# Substitutions in a minibinder against a Blastocystis glutaredoxin domain-containing protein

The starting design is a helical minibinder of 94 residues, modelled against a glutaredoxin domain-containing protein from Blastocystis. All structures and outcomes described here are computed, and none rests on a binding measurement.

Target sequence: MDYCILLTSNLDSRYLNNVNMLKTYFENRGIPYDEIDGAESKNRKLRDILMKVAVDNGGKAEYPSLFIMRSNRNIQFVGNWHRIQMILDNDCISPEDLKKMPEVYTFGRYFRDIL

Starting design: SEQEEVIEEGERIFAEVEALIEEAADFPDDEELAALVRELKETVRQFQKLDFRIEYEDDEEEKEEMIETMRELLEEIRGIIREIRRALERQRRS

Co-folded model of the target and the binder:
């Protein structure tokens, strides 16, 4: 089964409200996710691996970062906050208009198999 | 090792899970079957979260607790699989 990984930090308040809104959005849509607090020392290795995936795939080592754990254990980088916001905004596009925009990322398109 | 054993057992079960979910998709109007499939998916994801996290856990006591939890989740998964198979059997007879 696919699920999201949300890499956050309890010491980084810059996007705190936005992260809380995103978690509520996932819960309301039934999008499964695991939150990893990168500020906790026990999570150092998890944080470093995920930040490397982000940087290797065009992102930055920043909080929050969103990933998809694929069922074959492949970790797909979705984005840092600004890309996450763009995808959230795209979820407001009507299904009719989305048919004309096959290149546009939405959570519906990313998570078709999760739901 | 115990960790390797539980992870390998999970991989074998997940192939069966994928096949069952595909088979259950033939009966979209069966609400009991749909509820079992949702429960199966949720339980499998709980296992998968630990499967990922345990590779990066340094605390041996915590790893032992995670392995114990993963074993419990596999038993739950096996139980749900049996319920889904019974539900599919009923569909084939009707």
């Amino acid at each position: 089964m696919d699920y999201c990984i949300l890499l956050t930090s309890n010491l980084d308040s810059r996007y705190l409200n936005n992260v809380n809104m995103l978690k509520t959005y996932f819960e309301n849509r039934g999008i499964p996710y695991d939150e990893i607090d990168g500020a906790e020392s026990k999570n150092r290795k998890l944080r470093d691996i995920l930040m490397k995936v982000a940087v290797d795939n065009g992102g930055k080592a920043e909080y929050p970062s969103l990933f998809i754990m694929r069922s074959n254990r492949n970790i797909q980088f979705v984005g840092n906050w600004h890309r996450i916001q763009m995808i959230l905004d795209n979820d407001c596009i009507s299904p009719e208009d989305l048919k004309k925009m096959p290149e546009v990322y939405t959570f519906g398109r990313y998570f078709r198999d999760i739901l | 090792s115990e960790q390797e054993e539980v992870i390998e057992e999970g991989e074998r079960i997940f192939a069966e899970v994928e096949a069952l979910i595909e088979e259950a998709a033939d009966f979209p109007d069966d609400e009991e079957l749909a509820a079992l499939v949702r429960e199966l998916k949720e339980t499998v994801r709980q296992f998968q979260k630990l499967d990922f996290r345990i590779e990066y856990e340094d605390d041996e006591e915590e790893k032992e607790e995670m392995i114990e939890t993963m074993r419990e989740l596999l038993e739950e998964i096996r139980g749900i699989i049996r319920e889904i198979r019974r539900a599919l059997e009923r569909q084939r007879r009707s």

The binder meets the target mainly through its second helix. Binder residues 41 to 49 lie near the target's N-terminus, while Phe52, Arg53 and Tyr56 face target strands and an adjoining helix. Binder Glu11 in the first helix and Asp51 in the second pair with target Arg73, and loop residue Asp58 with target Lys45. Each step is compared with the baseline, the best design up to that point.

## Glutamine 48 to histidine and tyrosine 56 to arginine

In the binder's second helix, Gln48 touches target Met1 and hydrogen-bonds to its backbone, while Tyr56 rests against target Lys45, Leu46 and Ile49. The variant underperforms in silico and is dropped. His48 only grazes the target. Arg56 keeps the tyrosine's neighbours, but binder Asp58 stops packing against target Lys45. The lost hydrogen bond or the positive charge beside that lysine could be responsible.

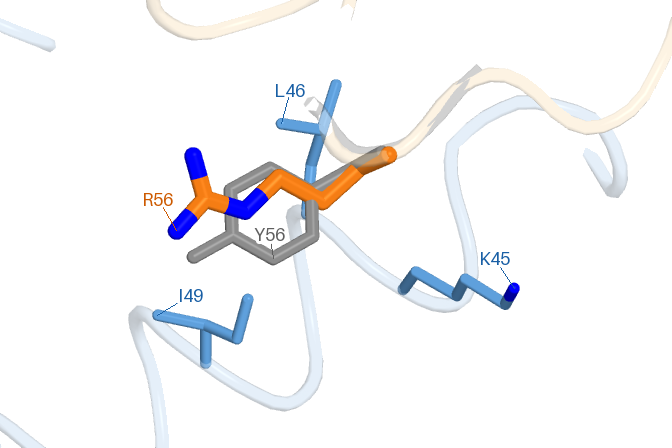
Tyrosine 56 to arginine near target Lys45, Leu46 and Ile49; close-ups show old side chains in gray, new ones in orange and target residues in blue. Each close-up shows one of several predicted models, with close polar atoms joined by dashes; the text follows the consensus of the predictions, so the two can differ.

## Arginine 45 to phenylalanine

The binder's Arg45, in the second helix, touches target Met1 and Pro32 and hydrogen-bonds to the backbones of Asp2 and Ile114. With phenylalanine, predicted binding is stronger, and this design becomes the baseline. The ring lies against target Tyr3, Pro32 and Tyr33. This nonpolar fit apparently outweighs the loss of the arginine's hydrogen bonds, of binder Ile21's contact with target Met1, and of binder Lys49's contacts with target Tyr3 and Tyr33.

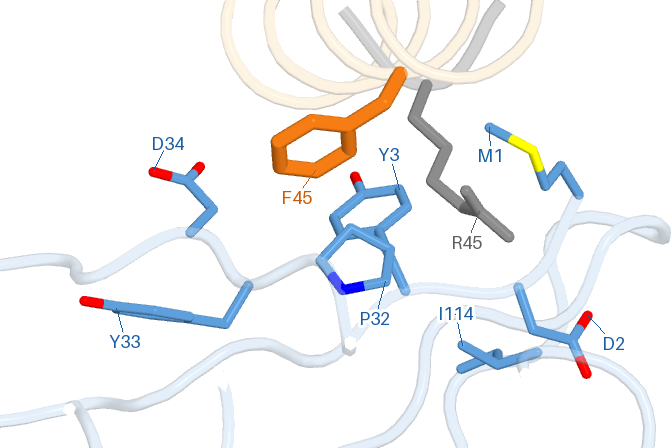
Arginine 45 to phenylalanine, with target Met1, Asp2, Tyr3, Pro32, Tyr33, Asp34 and Ile114.

## Phenylalanine 52 to histidine

Binder Phe52 sits among target Ile5, Leu46, Met69 and Ile75. The histidine variant underperforms in silico by a wide margin and is discarded. His52 retains only Met69, suggesting that a smaller, polar ring fills this hydrophobic pocket poorly.

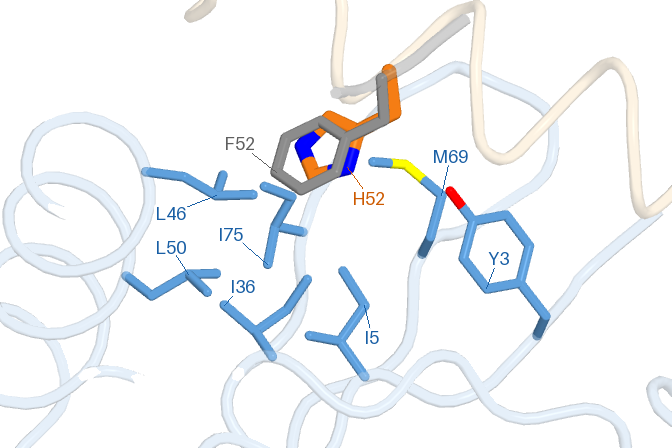
Phenylalanine 52 to histidine, with target residues including Ile5, Leu46, Met69 and Ile75.

## Lysine 49 to arginine and phenylalanine 52 to methionine

Binder Lys49 leans on target Asp34, a helical turn from Phe52 in its pocket. Predicted binding is weaker with this pair, so the baseline stands. Arg49 gains a salt bridge to Asp34, and binder Glu55 gains one to target Arg73, but Met52 misses target Ile75. Poorer filling of the pocket may outweigh the new charge pairs, though the substitutions are not separated.

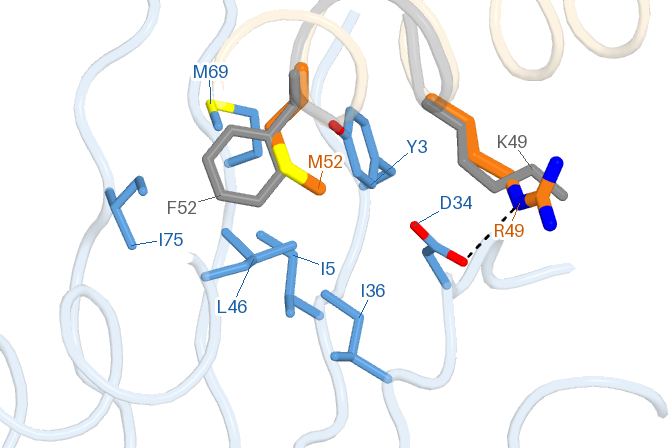
Lysine 49 to arginine and phenylalanine 52 to methionine, with target residues including Ile5, Asp34, Leu46, Met69 and Ile75.

## Phenylalanine 45 to tryptophan and arginine 53 to asparagine

Binder Phe45 covers target Tyr3, Pro32 and Tyr33. Binder Arg53 forms a salt bridge with target Asp34 and a hydrogen bond to the Glu35 backbone. The combination is predicted to bind much more weakly and is not kept. Trp45 preserves the ring's contacts, whereas Asn53 offers only a hydrogen bond to Asp34. The lost charge pair is the likelier cause, although tryptophan's bulk could contribute.

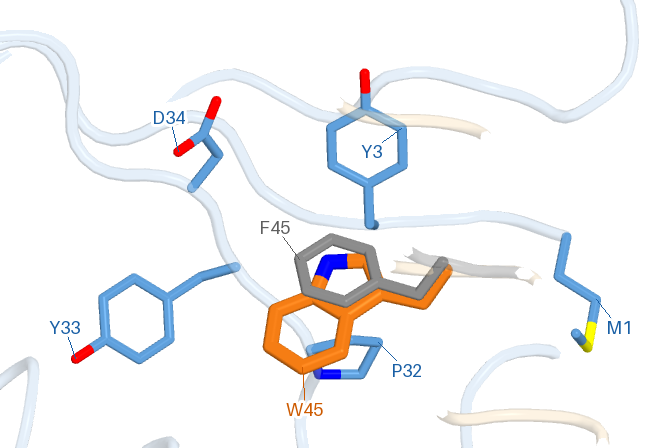
Phenylalanine 45 to tryptophan, with target Met1, Tyr3, Pro32, Tyr33 and Asp34.

## Valine 44 to tyrosine

Val44, in the binder's second helix, touches target Met1. Tyrosine leaves predicted binding essentially unchanged, and valine stays. Tyr44 also meets Met1, and binder Phe14 now reaches target Met1 and Ser71. Extra packing around the chain end seems to add little.

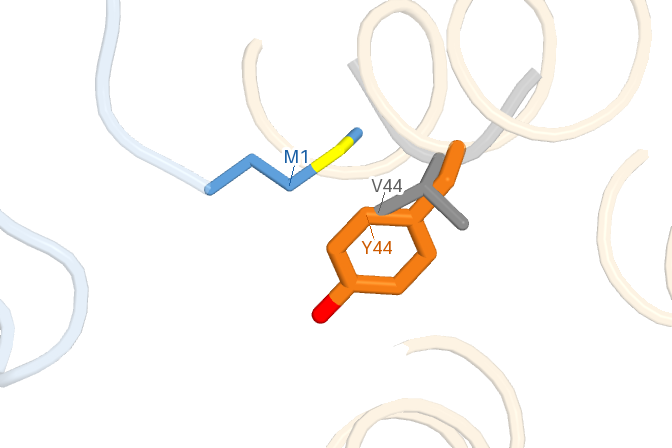
Valine 44 to tyrosine beside target Met1.

## Lysine 49 to glutamate and arginine 53 to lysine

Both binder residues contact target Asp34, the arginine through its salt bridge. This variant greatly underperforms in silico and is set aside. The binder adopts a different pose, with Glu49 paired to target Arg14 and Lys53 against target Ala61. Placing an acid near Asp34 while removing the arginine plausibly disfavors the original arrangement.

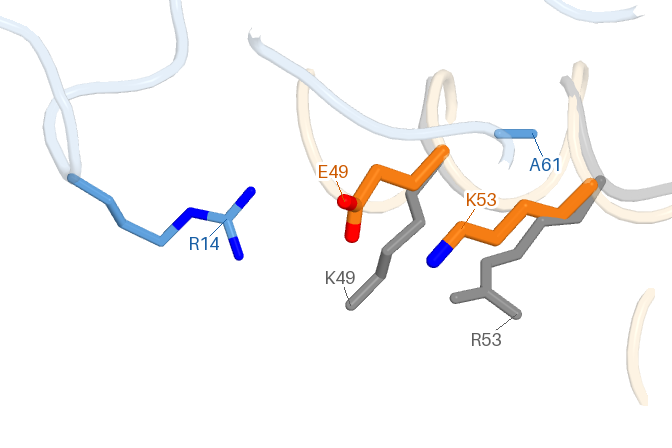
Lysine 49 to glutamate and arginine 53 to lysine, with the old binder laid onto the new pose near target Arg14 and Ala61.

## Glutamine 48 to methionine

In the baseline, binder Gln48 touches target Met1 and Tyr3 and hydrogen-bonds to the Met1 backbone. The methionine variant performs about equally in silico and is not adopted. Met48 keeps the packing without the hydrogen bond, which therefore appears dispensable.

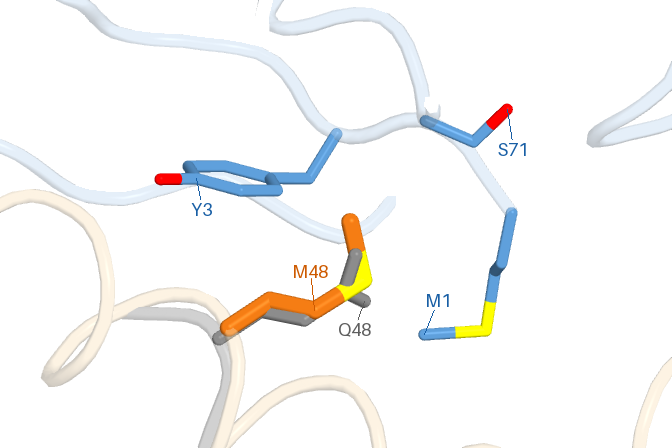
Glutamine 48 to methionine, with target Met1, Tyr3 and Ser71.

## Isoleucine 7 to leucine and glutamate 18 to aspartate

In the binder's first helix, Ile7 brushes target Arg73 and Glu18 brushes target Ser71. Predicted binding hardly moves, and the baseline is retained. Leu7 remains in marginal contact, while the shorter Asp18 has no lasting partner. Both positions are probably too peripheral for such conservative substitutions to matter.

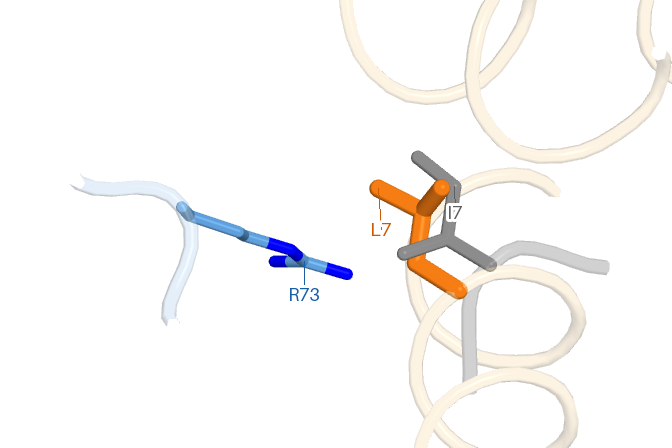
Isoleucine 7 to leucine near target Arg73.

## Valine 44 to isoleucine and lysine 49 to leucine

Binder Val44 adjoins target Met1, and binder Lys49 adjoins target Asp34. Predicted binding is far weaker, and neither substitution is carried forward. The new side chains keep the same partners, so the contacts do not explain the drop. One possibility is that acidic Asp34 favors a positive neighbour over a hydrocarbon.

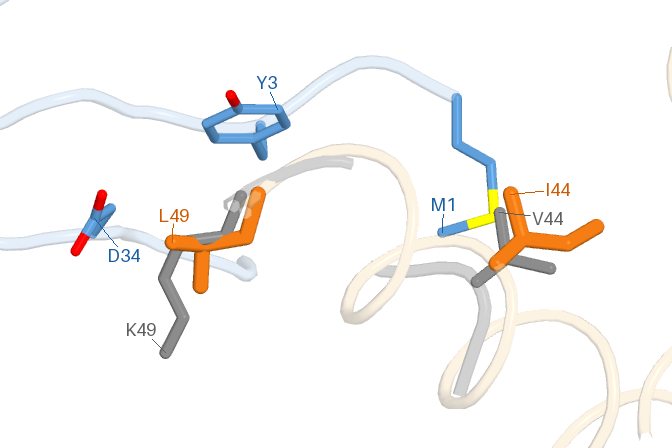
Valine 44 to isoleucine and lysine 49 to leucine, with target Met1, Tyr3 and Asp34.

## Aspartate 51 to glycine

Binder Asp51 forms a salt bridge with target Arg73. The glycine variant is on a par with the baseline in silico and does not replace it. Gly51 makes no persistent contact, but binder Glu55 pairs with Arg73 and may compensate.

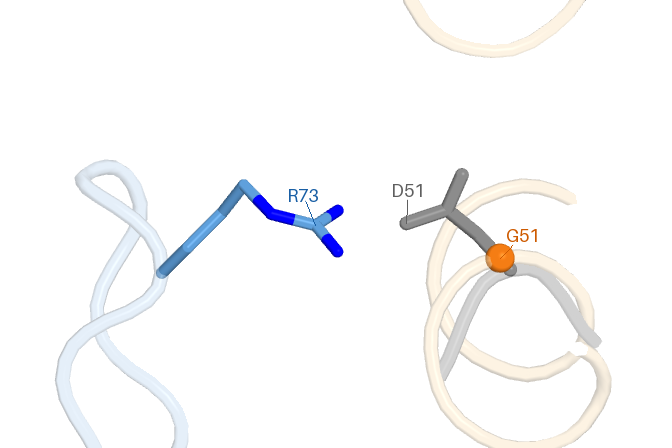
Aspartate 51 to glycine near target Arg73.

## Glutamate 18 to asparagine and phenylalanine 45 to alanine

Binder Glu18 is at the fringe near target Ser71, while binder Phe45 lies on target Tyr3, Pro32 and Tyr33. The pair underperforms in silico and is dropped. Asn18 has no regular contact, and Ala45 reaches only Pro32, although binder Lys49 recovers its contacts with Tyr3 and Tyr33. Since position 18 tolerates aspartate, the missing ring is the more probable cause.

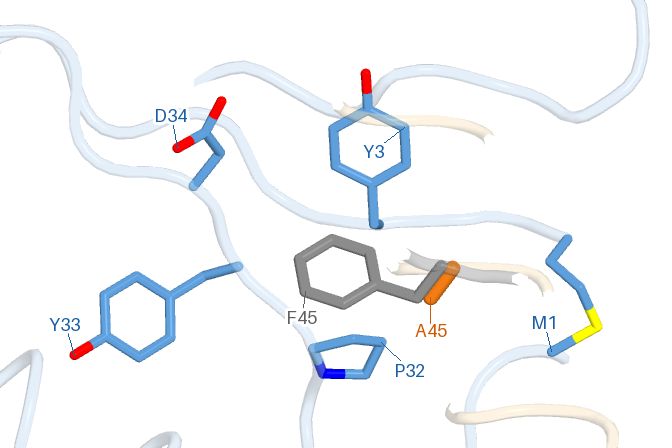
Phenylalanine 45 to alanine, with target Met1, Tyr3, Pro32, Tyr33 and Asp34.

## Phenylalanine 52 to tyrosine and arginine 53 to glutamine

Binder Phe52 occupies the hydrophobic pocket, and neighbouring Arg53 holds target Asp34 and Glu35. Much weaker predicted binding rules out this variant. Tyr52 loses target Ile5, and Gln53 makes only a hydrogen bond to Asp34. A hydroxyl in nonpolar surroundings and the missing salt bridge could each be costly.

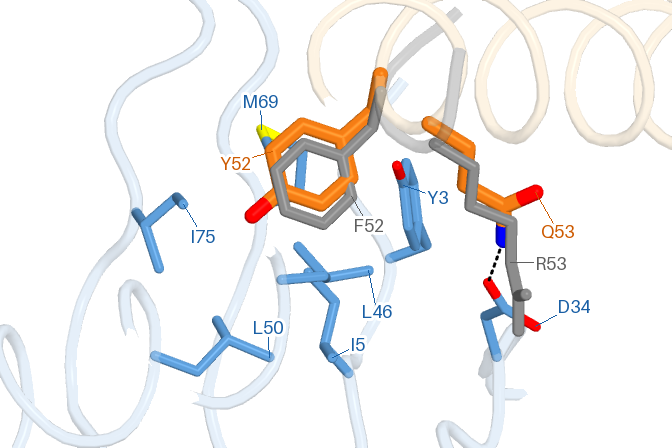
Phenylalanine 52 to tyrosine and arginine 53 to glutamine, with target residues including Ile5, Asp34, Leu46, Met69 and Ile75.

## Isoleucine 7 to leucine and phenylalanine 45 to methionine

Binder Ile7 lies just within reach of target Arg73, and binder Phe45 spans target Tyr3, Pro32 and Tyr33. The baseline outperforms this variant in silico and remains in place. Leu7 makes no stable contact, and Met45 trades Tyr33 for target Met1. Leu7 is tolerated in an earlier step, suggesting that the flexible methionine is an incomplete replacement for the ring.

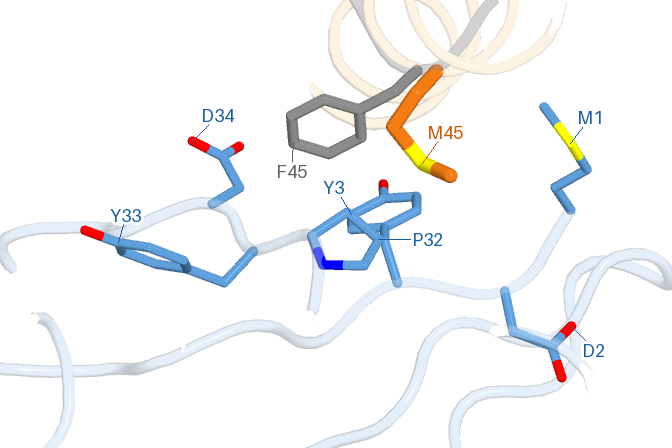
Phenylalanine 45 to methionine, with target Met1, Asp2, Tyr3, Pro32, Tyr33 and Asp34.

## Glutamine 48 to isoleucine and arginine 53 to tyrosine

Binder Gln48 contacts target Met1 and Tyr3, and binder Arg53 engages target Asp34 and Glu35. Predicted binding falls sharply, and the pair is discarded. Ile48 keeps the packing but not the hydrogen bond, as Met48 does without penalty. Tyr53 hydrogen-bonds to Asp34 and packs against it and target Ile36 and Leu46, which seemingly cannot make up for the arginine's charge.

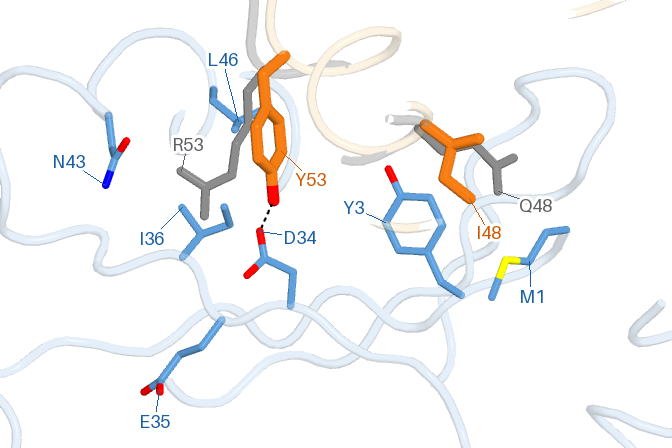
Glutamine 48 to isoleucine and arginine 53 to tyrosine, with target residues including Met1, Tyr3, Asp34, Glu35, Ile36 and Leu46.

## Tyrosine 56 to glutamate

Binder Tyr56 lies along the target helix bearing Lys45, Leu46 and Ile49. Glutamate gives weaker predicted binding and is not retained. Glu56 touches the same residues, with no salt bridge to Lys45. As with arginine here, a charged chain probably covers this largely nonpolar surface less well than a ring.

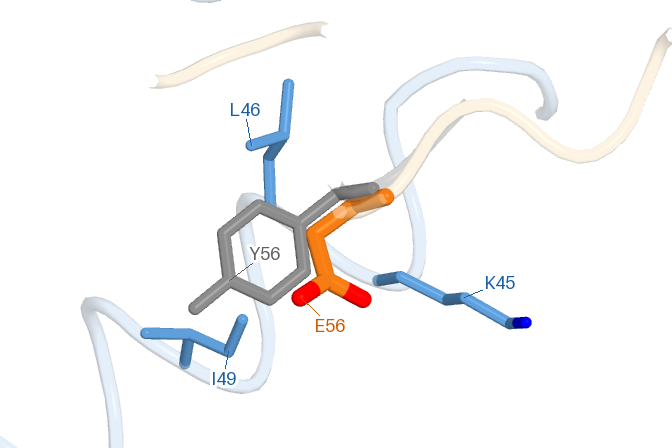
Tyrosine 56 to glutamate, with target Lys45, Leu46 and Ile49.

## Glutamate 11 to aspartate and phenylalanine 14 to isoleucine

In the binder's first helix, Glu11 pairs with target Arg73, while Phe14 has no consistent target contact. The variant outperforms the baseline in silico and replaces it. Asp11 keeps the salt bridge and Ile14 remains out of steady contact, so the contacts do not account for the gain, and neither substitution can be credited alone.

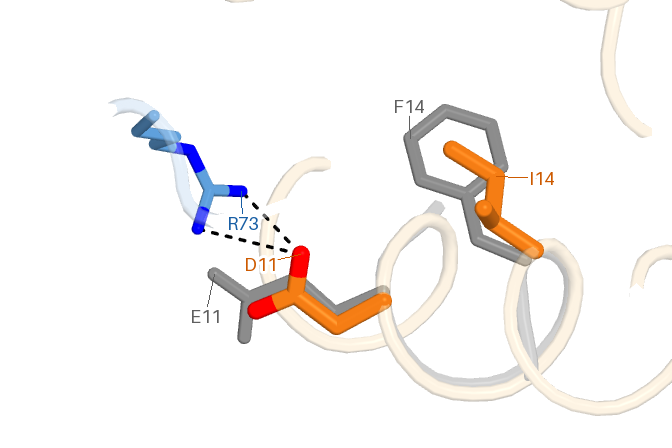
Glutamate 11 to aspartate and phenylalanine 14 to isoleucine, with target Arg73.

## The final design and what the target favors

The best design carries arginine 45 to phenylalanine, glutamate 11 to aspartate and phenylalanine 14 to isoleucine. It outperforms the starting design in silico, and its interface is predicted with confidence.

Final design: SEQEEVIEEGDRIIAEVEALIEEAADFPDDEELAALVRELKETVFQFQKLDFRIEYEDDEEEKEEMIETMRELLEEIRGIIREIRRALERQRRS

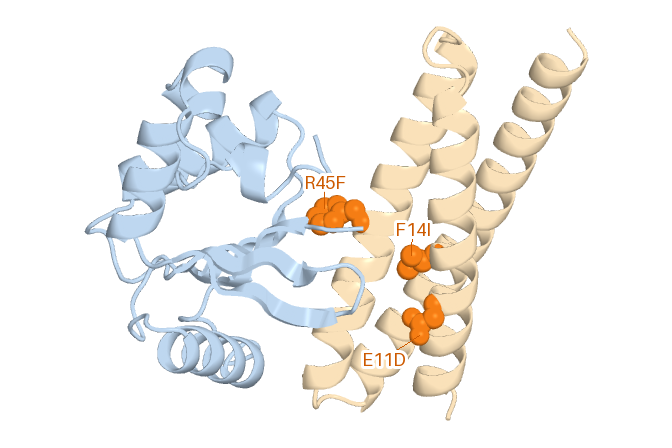
The final complex, with the target in pale blue, the binder in pale orange and side chains that differ from the start as orange spheres.

The predictions favor three aromatic side chains on the binder's second helix: Phe45 against target Tyr3, Pro32 and Tyr33; Phe52 among target Ile5, Leu46, Met69 and Ile75; and Tyr56 along target Lys45, Leu46 and Ile49. They also favor binder Arg53 and Lys49 beside target Asp34. Every variant that removes Arg53, or the positive charge at 49, has much weaker predicted binding, though each carries a second substitution.

The edges are more permissive. Binder position 44 accepts tyrosine, 48 methionine and 51 glycine without predicted gain. Target Arg73 can pair with an acid at binder position 11, 51 or 55, and Asp11 is favored in combination with Ile14. The predictions argue against polar rings at binder position 52, charged side chains at 56, small or flexible ones at 45, and giving up positive charge opposite target Asp34.